Recognition of ribosomal protein bS18 by an antibody Fv

An aspartate ends the target chain, presenting carboxylates from both its side chain and its terminus. The target is small ribosomal subunit protein bS18 of Chlamydia trachomatis serovar L2, and the binder is an antibody Fv. All structures and outcomes here are computed predictions, plausible but untested by experiment.

Target: MNRPVHNEHRRKRFAKKCPFVSAGWKTIDYKDVTTLKRFITERGKILPRRITGVSSRFQALLAQAVKRARHVGLLPFVGED

Starting Fv: VH: QVQLVQSGAEVKKPGASVKVSCKASGYTFNVGSMHWVRQAPGQGLEWMGRINFLYDTIKYAPRLQDRVTMTRDTSTSTVYMELSSLRSEDTAVYYCARVYYRGGRSGMVWGQGTTVTVSS VL: DVVMTQSPLSLPVTLGQPASISCKSSQSLQDDDGNNFLNWFQQRPGQSPRRLIYKASIRDSGVPDRFSGSGSGTDFTLKISRVEAEDVGVYYCMQTIQYPRTFGQGTRLEIK

Numbering is sequential along each chain. Binder residues are marked VH or VL, and unmarked residues are the target's. The site includes a largely polar stretch from K37 to K45, a hydrophobic run from L74 to V78, and the acidic tail, E80 and D81. Each mutant is made from, and compared with, the reference: the best design so far.

VH V31L + VH Y55S replaces a valine resting on L74 and L75, and a tyrosine that lies along K37, T41 and E42 while hydrogen-bonding to the K37 and I40 backbone. Predicted affinity decreases. The leucine keeps only L74, the serine reaches only E42, and VH L54 loses its backbone bond to K37. Serine probably leaves too much surface uncovered, though the leucine may share the blame.

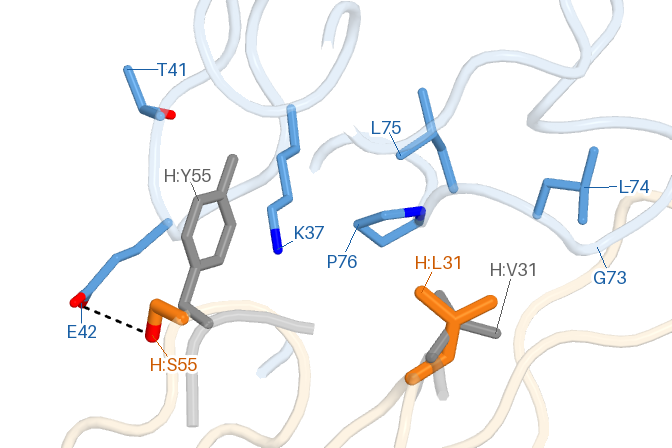
VH Y55S and VH V31L near K37, E42, L74 and L75, with old side chains gray, new ones orange and target residues blue. These views use one predicted model apiece and draw its polar contacts as dashes; the text goes by what most predictions agree on, which may be fewer bonds.

VH V31L + VH Y55S + VL Y99V repeats that pair and also removes a tyrosine hydrogen-bonded to D81. This mutant ranks level with the reference, which stands. The new valine makes no lasting contact, while VH R50 and VH N52 bond to the D81 backbone. Since only VL Y99V separates it from the previous mutant, that substitution appears to offset the loss, perhaps by letting D81 settle against VH.

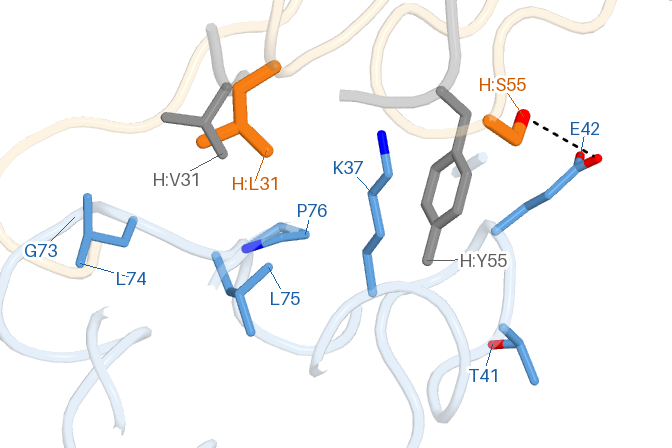
VH V31L and VH Y55S beside K37, E42, L75 and P76.

In VH S106N + VL D33H, the outgoing serine hydrogen-bonds to E80 and the aspartate grazes K45. Predicted affinity holds steady, and neither substitution is kept. The asparagine adds a bond to the E80 backbone and the histidine stays peripheral, but VH R50 loses its salt bridge to D81. Gains and losses may cancel.

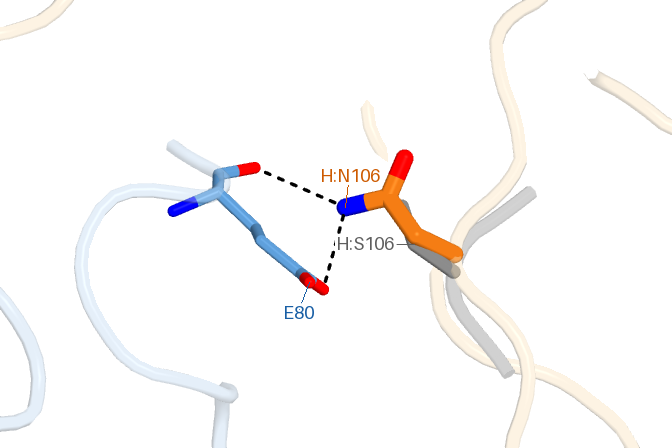
VH S106N beside E80.

VH R50Y + VH G103S + VH G104I changes an arginine paired with E42 and D81, and two glycines near H71, the second joined to it backbone to backbone. The ranking hardly moves, and the reference stays. The tyrosine leans on D81, the isoleucine on H71, and the serine skims R70 and H71. New hydrogen bonds to D81 from VH S33 and VH N52 may compensate for the lost salt bridges.

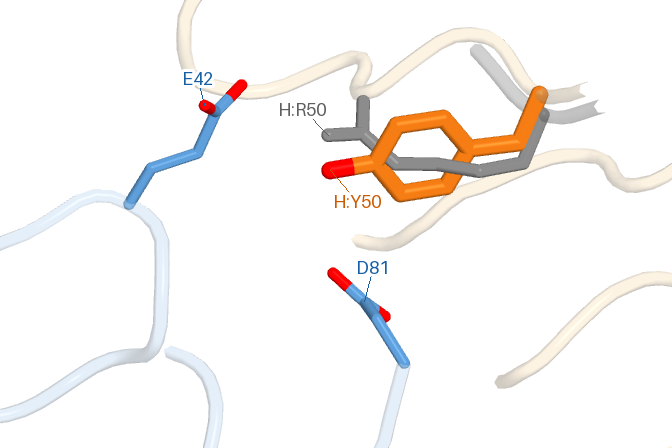
VH R50Y with E42 and D81.

VH S106R + VL D33W + VL K55N alters the serine bonded to E80, the aspartate near K45, and a lysine brushing F77, V78 and E80. The mutant is predicted to bind about as tightly and is set aside. The arginine pairs with E80 and meets F77, the tryptophan covers K45, and the asparagine has no stable partner. The bridge from VH R50 to D81 again disappears, possibly offsetting these additions.

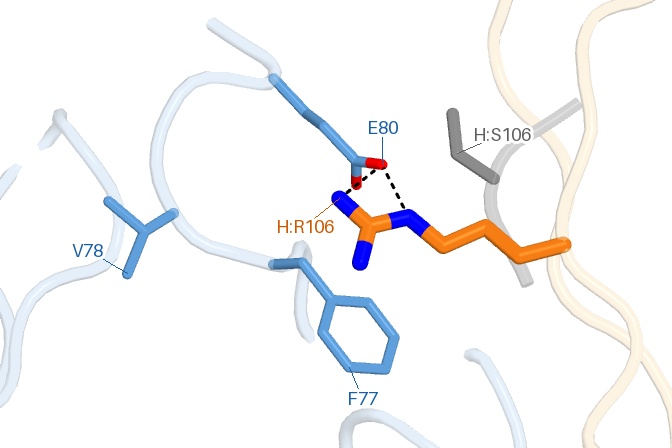
VH S106R with F77, V78 and E80.

VH Y55R + VH T57H + VH G104S exchanges the tyrosine spanning K37 to E42, a threonine hydrogen-bonded to E42, and the glycine bonded to H71. It ranks lower. Its placement is too uncertain for contacts to explain why, although losing the aromatic ring at VH 55 is a candidate.

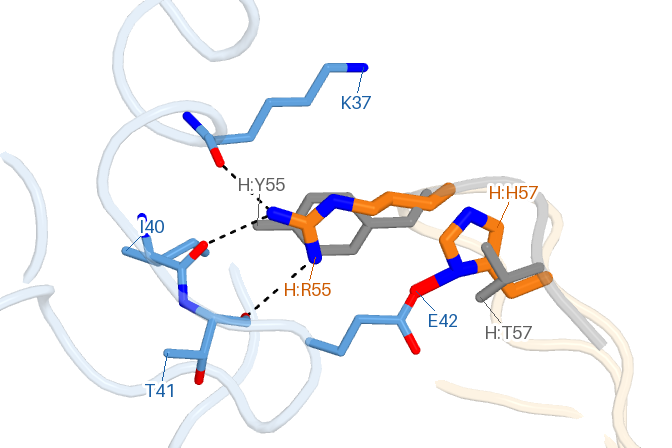
VH Y55R and VH T57H near K37, I40, T41 and E42.

VH Y55S + VL T96S + VL Y99T shortens the same tyrosine, a threonine whose backbone bonds to R43, and the tyrosine on D81. Weaker binding is predicted. VH S55 touches only E42, VL S96 preserves the R43 bond, and VL T99 makes no regular contact. As in both earlier mutants with VH S55, the bond from VH L54 to K37 is lost, suggesting that the ring helps seat this loop.

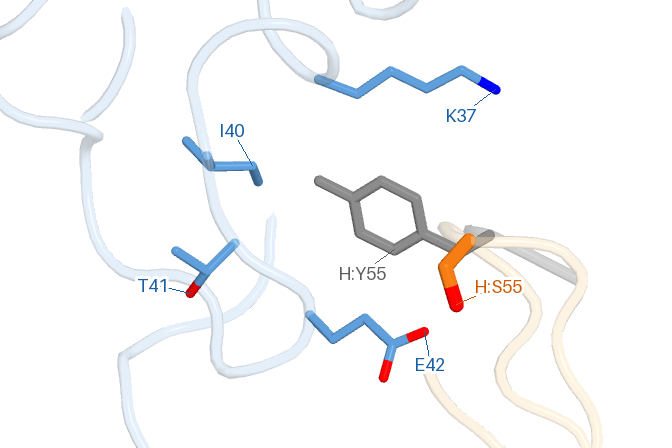
VH Y55S beside K37, I40, T41 and E42.

VL Q30L + VL I97F replaces a glutamine with no consistent target contact and an isoleucine whose backbone bonds to R43. Predicted affinity is essentially unchanged, so the starting design remains the reference. The leucine stays unengaged and the phenylalanine keeps the bond, as one would expect of a main-chain interaction.

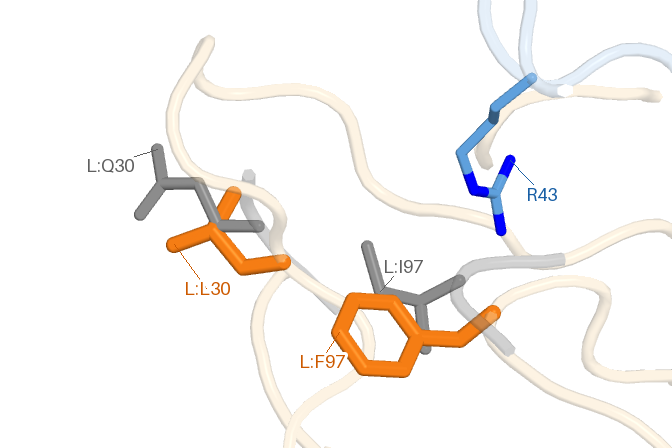
VL I97F and VL Q30L shown with R43.

VH H35Y + VH N52Y + VH L54D enlarges two residues on the fringe of D81 and replaces a leucine nestled among K37, L75 and P76. Predicted affinity decreases sharply. No reliable arrangement emerges, so the cause is conjecture: a carboxylate would be costly to bury against L75 and P76, and the tyrosines could crowd the tail.

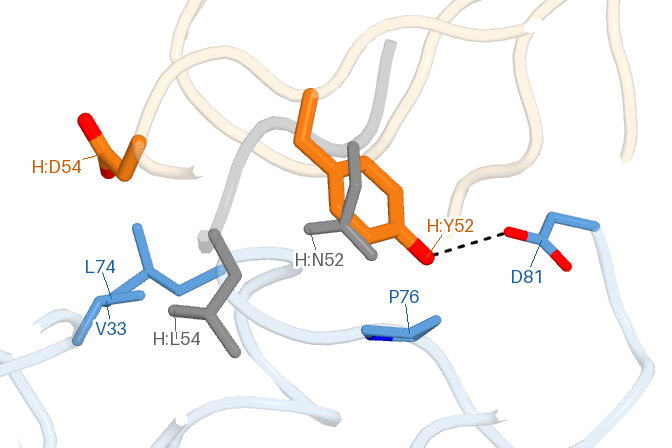
VH L54D and VH N52Y with V33, L74, P76 and D81, the old binder superimposed on the new pose.

VH Y55F + VL F37L + VL Y99F strips the hydroxyls from the tyrosines bonded to the K37 and I40 backbone and to D81, and trims a phenylalanine lying on V78 and G79. The mutant is predicted to bind more tightly and becomes the reference. VH F55 covers K37, I40, T41 and E42 without hydrogen bonds, and VL L37 retains G79. VL F99 nearly releases D81, which bonds to VH S33 and VH N52 instead. The ring seems sufficient at VH 55, and freeing D81 may help, but the individual effects cannot be separated.

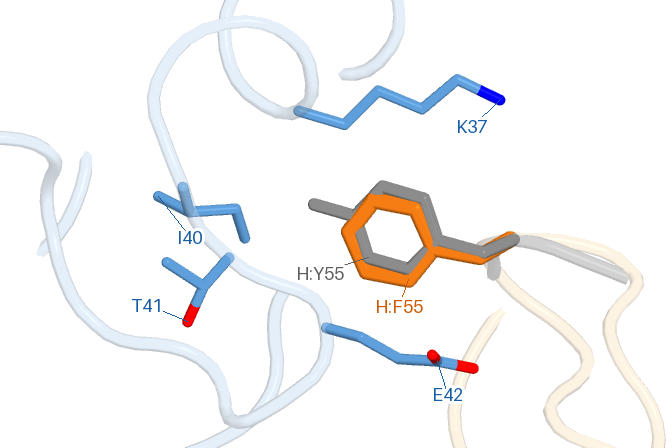
VH Y55F beside K37, I40, T41 and E42.

VH V31L + VH N52S changes the valine on L74 and L75 and the asparagine now bonded to D81. This pair ranks lower than the reference. The leucine holds only L74, the serine scarcely reaches D81, and VH R50 loses its salt bridge there. A looser hold on the tail is a plausible cause, with a poorer fit of leucine also possible.

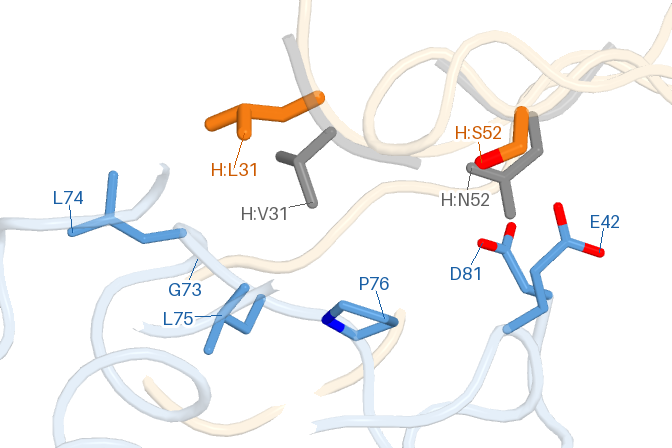
VH V31L and VH N52S with E42, L74, L75 and D81.

VL L37F + VL F99T restores phenylalanine in place of the leucine on G79 and removes a ring that only brushes D81. Predicted affinity increases, and both substitutions are carried forward. VL F37 meets R43 as well as G79. The threonine stays clear of the target, while D81 trades several contacts for a salt bridge with VH K59 and bonds from its backbone to VH R50 and VH N52. Either the broader ring or the repositioned tail could account for the gain.

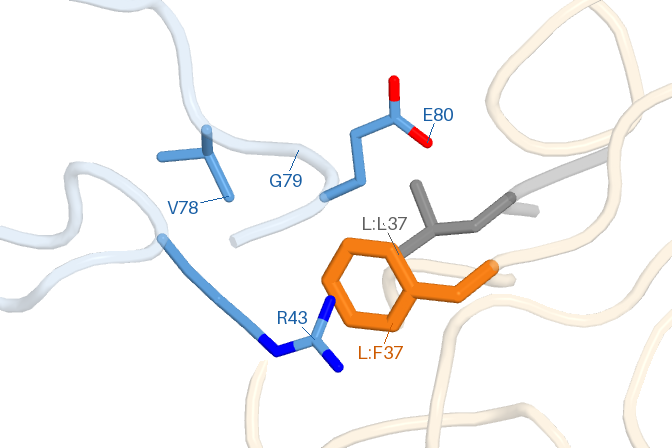
VL L37F with R43, V78, G79 and E80.

VL F37W + VL T96N + VL Q98D acts on that phenylalanine over R43 and G79, the threonine that bonds to R43 and touches E80, and a glutamine grazing R43. It ranks slightly higher and becomes the reference. The tryptophan keeps the same partners, the asparagine keeps the backbone bond but leaves E80, and the aspartate makes no persistent contact. E80 now engages VH H35 and VH V99, which may just outweigh bonds lost at K45, H71 and D81.

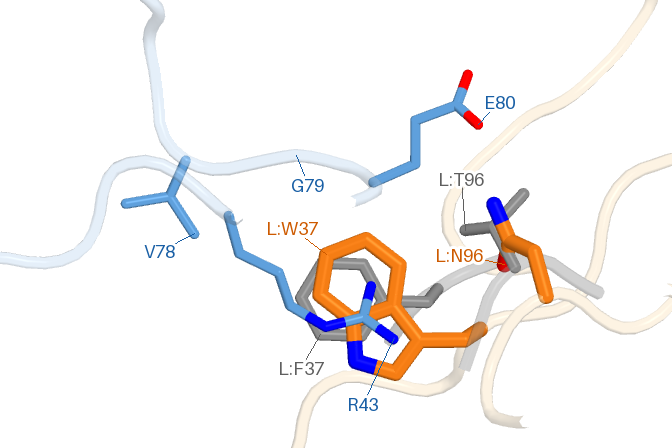
VL F37W and VL T96N with R43, V78, G79 and E80.

VH V31M + VH T57K + VH G104L replaces the valine against L74, L75 and P76, the threonine bonded to E42, and a glycine now close to F77. No clear change in affinity is predicted, and the reference is retained. The lysine forms a salt bridge with E42 and the leucine rests on F77, but the methionine gives up L74, and E80 slips from VH H35 and VH V99. The exchange appears even.

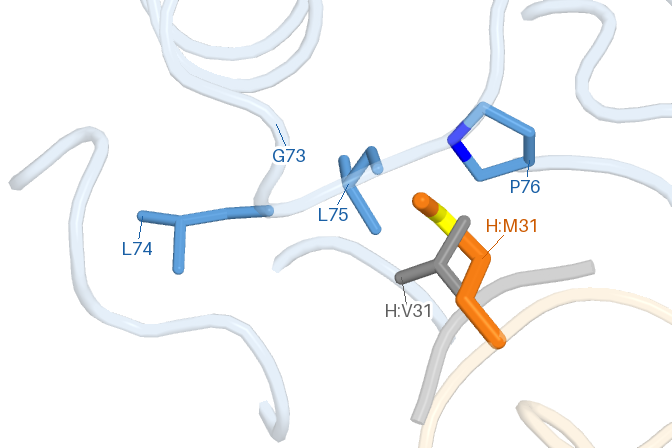
VH V31M beside G73, L74, L75 and P76.

VH G107R + VL N96T substitutes a glycine with no regular target contact and reverts the asparagine whose backbone bonds to R43. The mutant is predicted to bind more weakly. The arginine finds no target partner, while the threonine keeps R43 and also bonds to E80, which again leaves VH H35 and VH V99. The previous mutant tolerates that loss, so the contacts alone do not explain the decline. Replacing glycine may strain the loop.

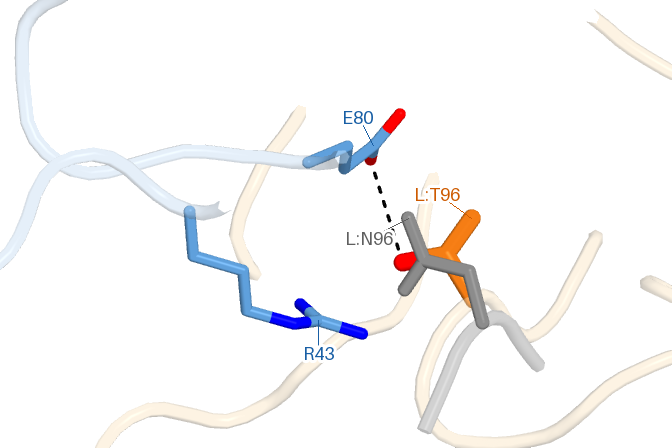
VL N96T with R43 and E80.

The best design overall carries VH Y55F + VL F37W + VL T96N + VL Q98D + VL Y99T. It ranks far higher than the start, and its interface is predicted with moderate confidence.

Final Fv: VH: QVQLVQSGAEVKKPGASVKVSCKASGYTFNVGSMHWVRQAPGQGLEWMGRINFLFDTIKYAPRLQDRVTMTRDTSTSTVYMELSSLRSEDTAVYYCARVYYRGGRSGMVWGQGTTVTVSS VL: DVVMTQSPLSLPVTLGQPASISCKSSQSLQDDDGNNWLNWFQQRPGQSPRRLIYKASIRDSGVPDRFSGSGSGTDFTLKISRVEAEDVGVYYCMQNIDTPRTFGQGTRLEIK

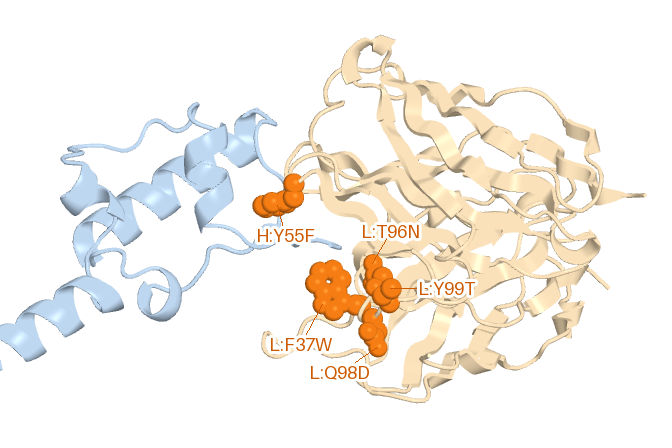
The final complex, with the target pale blue, the binder pale orange and side chains that differ from the start as orange spheres.

The predictions favor a binder that combines nonpolar cover with a polar pocket for the tail. An aromatic ring at VH 55, with no need for a hydroxyl, spans K37 to E42, while VH V31 and VH L54 supply aliphatic contact with L74 to P76. Another aromatic at VL 37 lies over R43 and G79, and the backbone of VL N96 bonds to R43. The acidic residues are met by cations and hydrogen-bond donors: VH R50 and VH T57 at E42, VH H35 at E80, and VH R50, VH K59 and VL R101 at D81. A small residue at VL 99 seems to leave the tail room.

The predictions argue against serine or arginine at VH 55, against an acid at VH 54 combined with bulky residues at VH 35 and VH 52, and more tentatively against VH V31L, VH N52S and VH G107R, all tested only alongside other substitutions. Added contacts at VH 104, VH 106 and VL 33 bring no clear predicted gain, so a new contact is best weighed against those it displaces.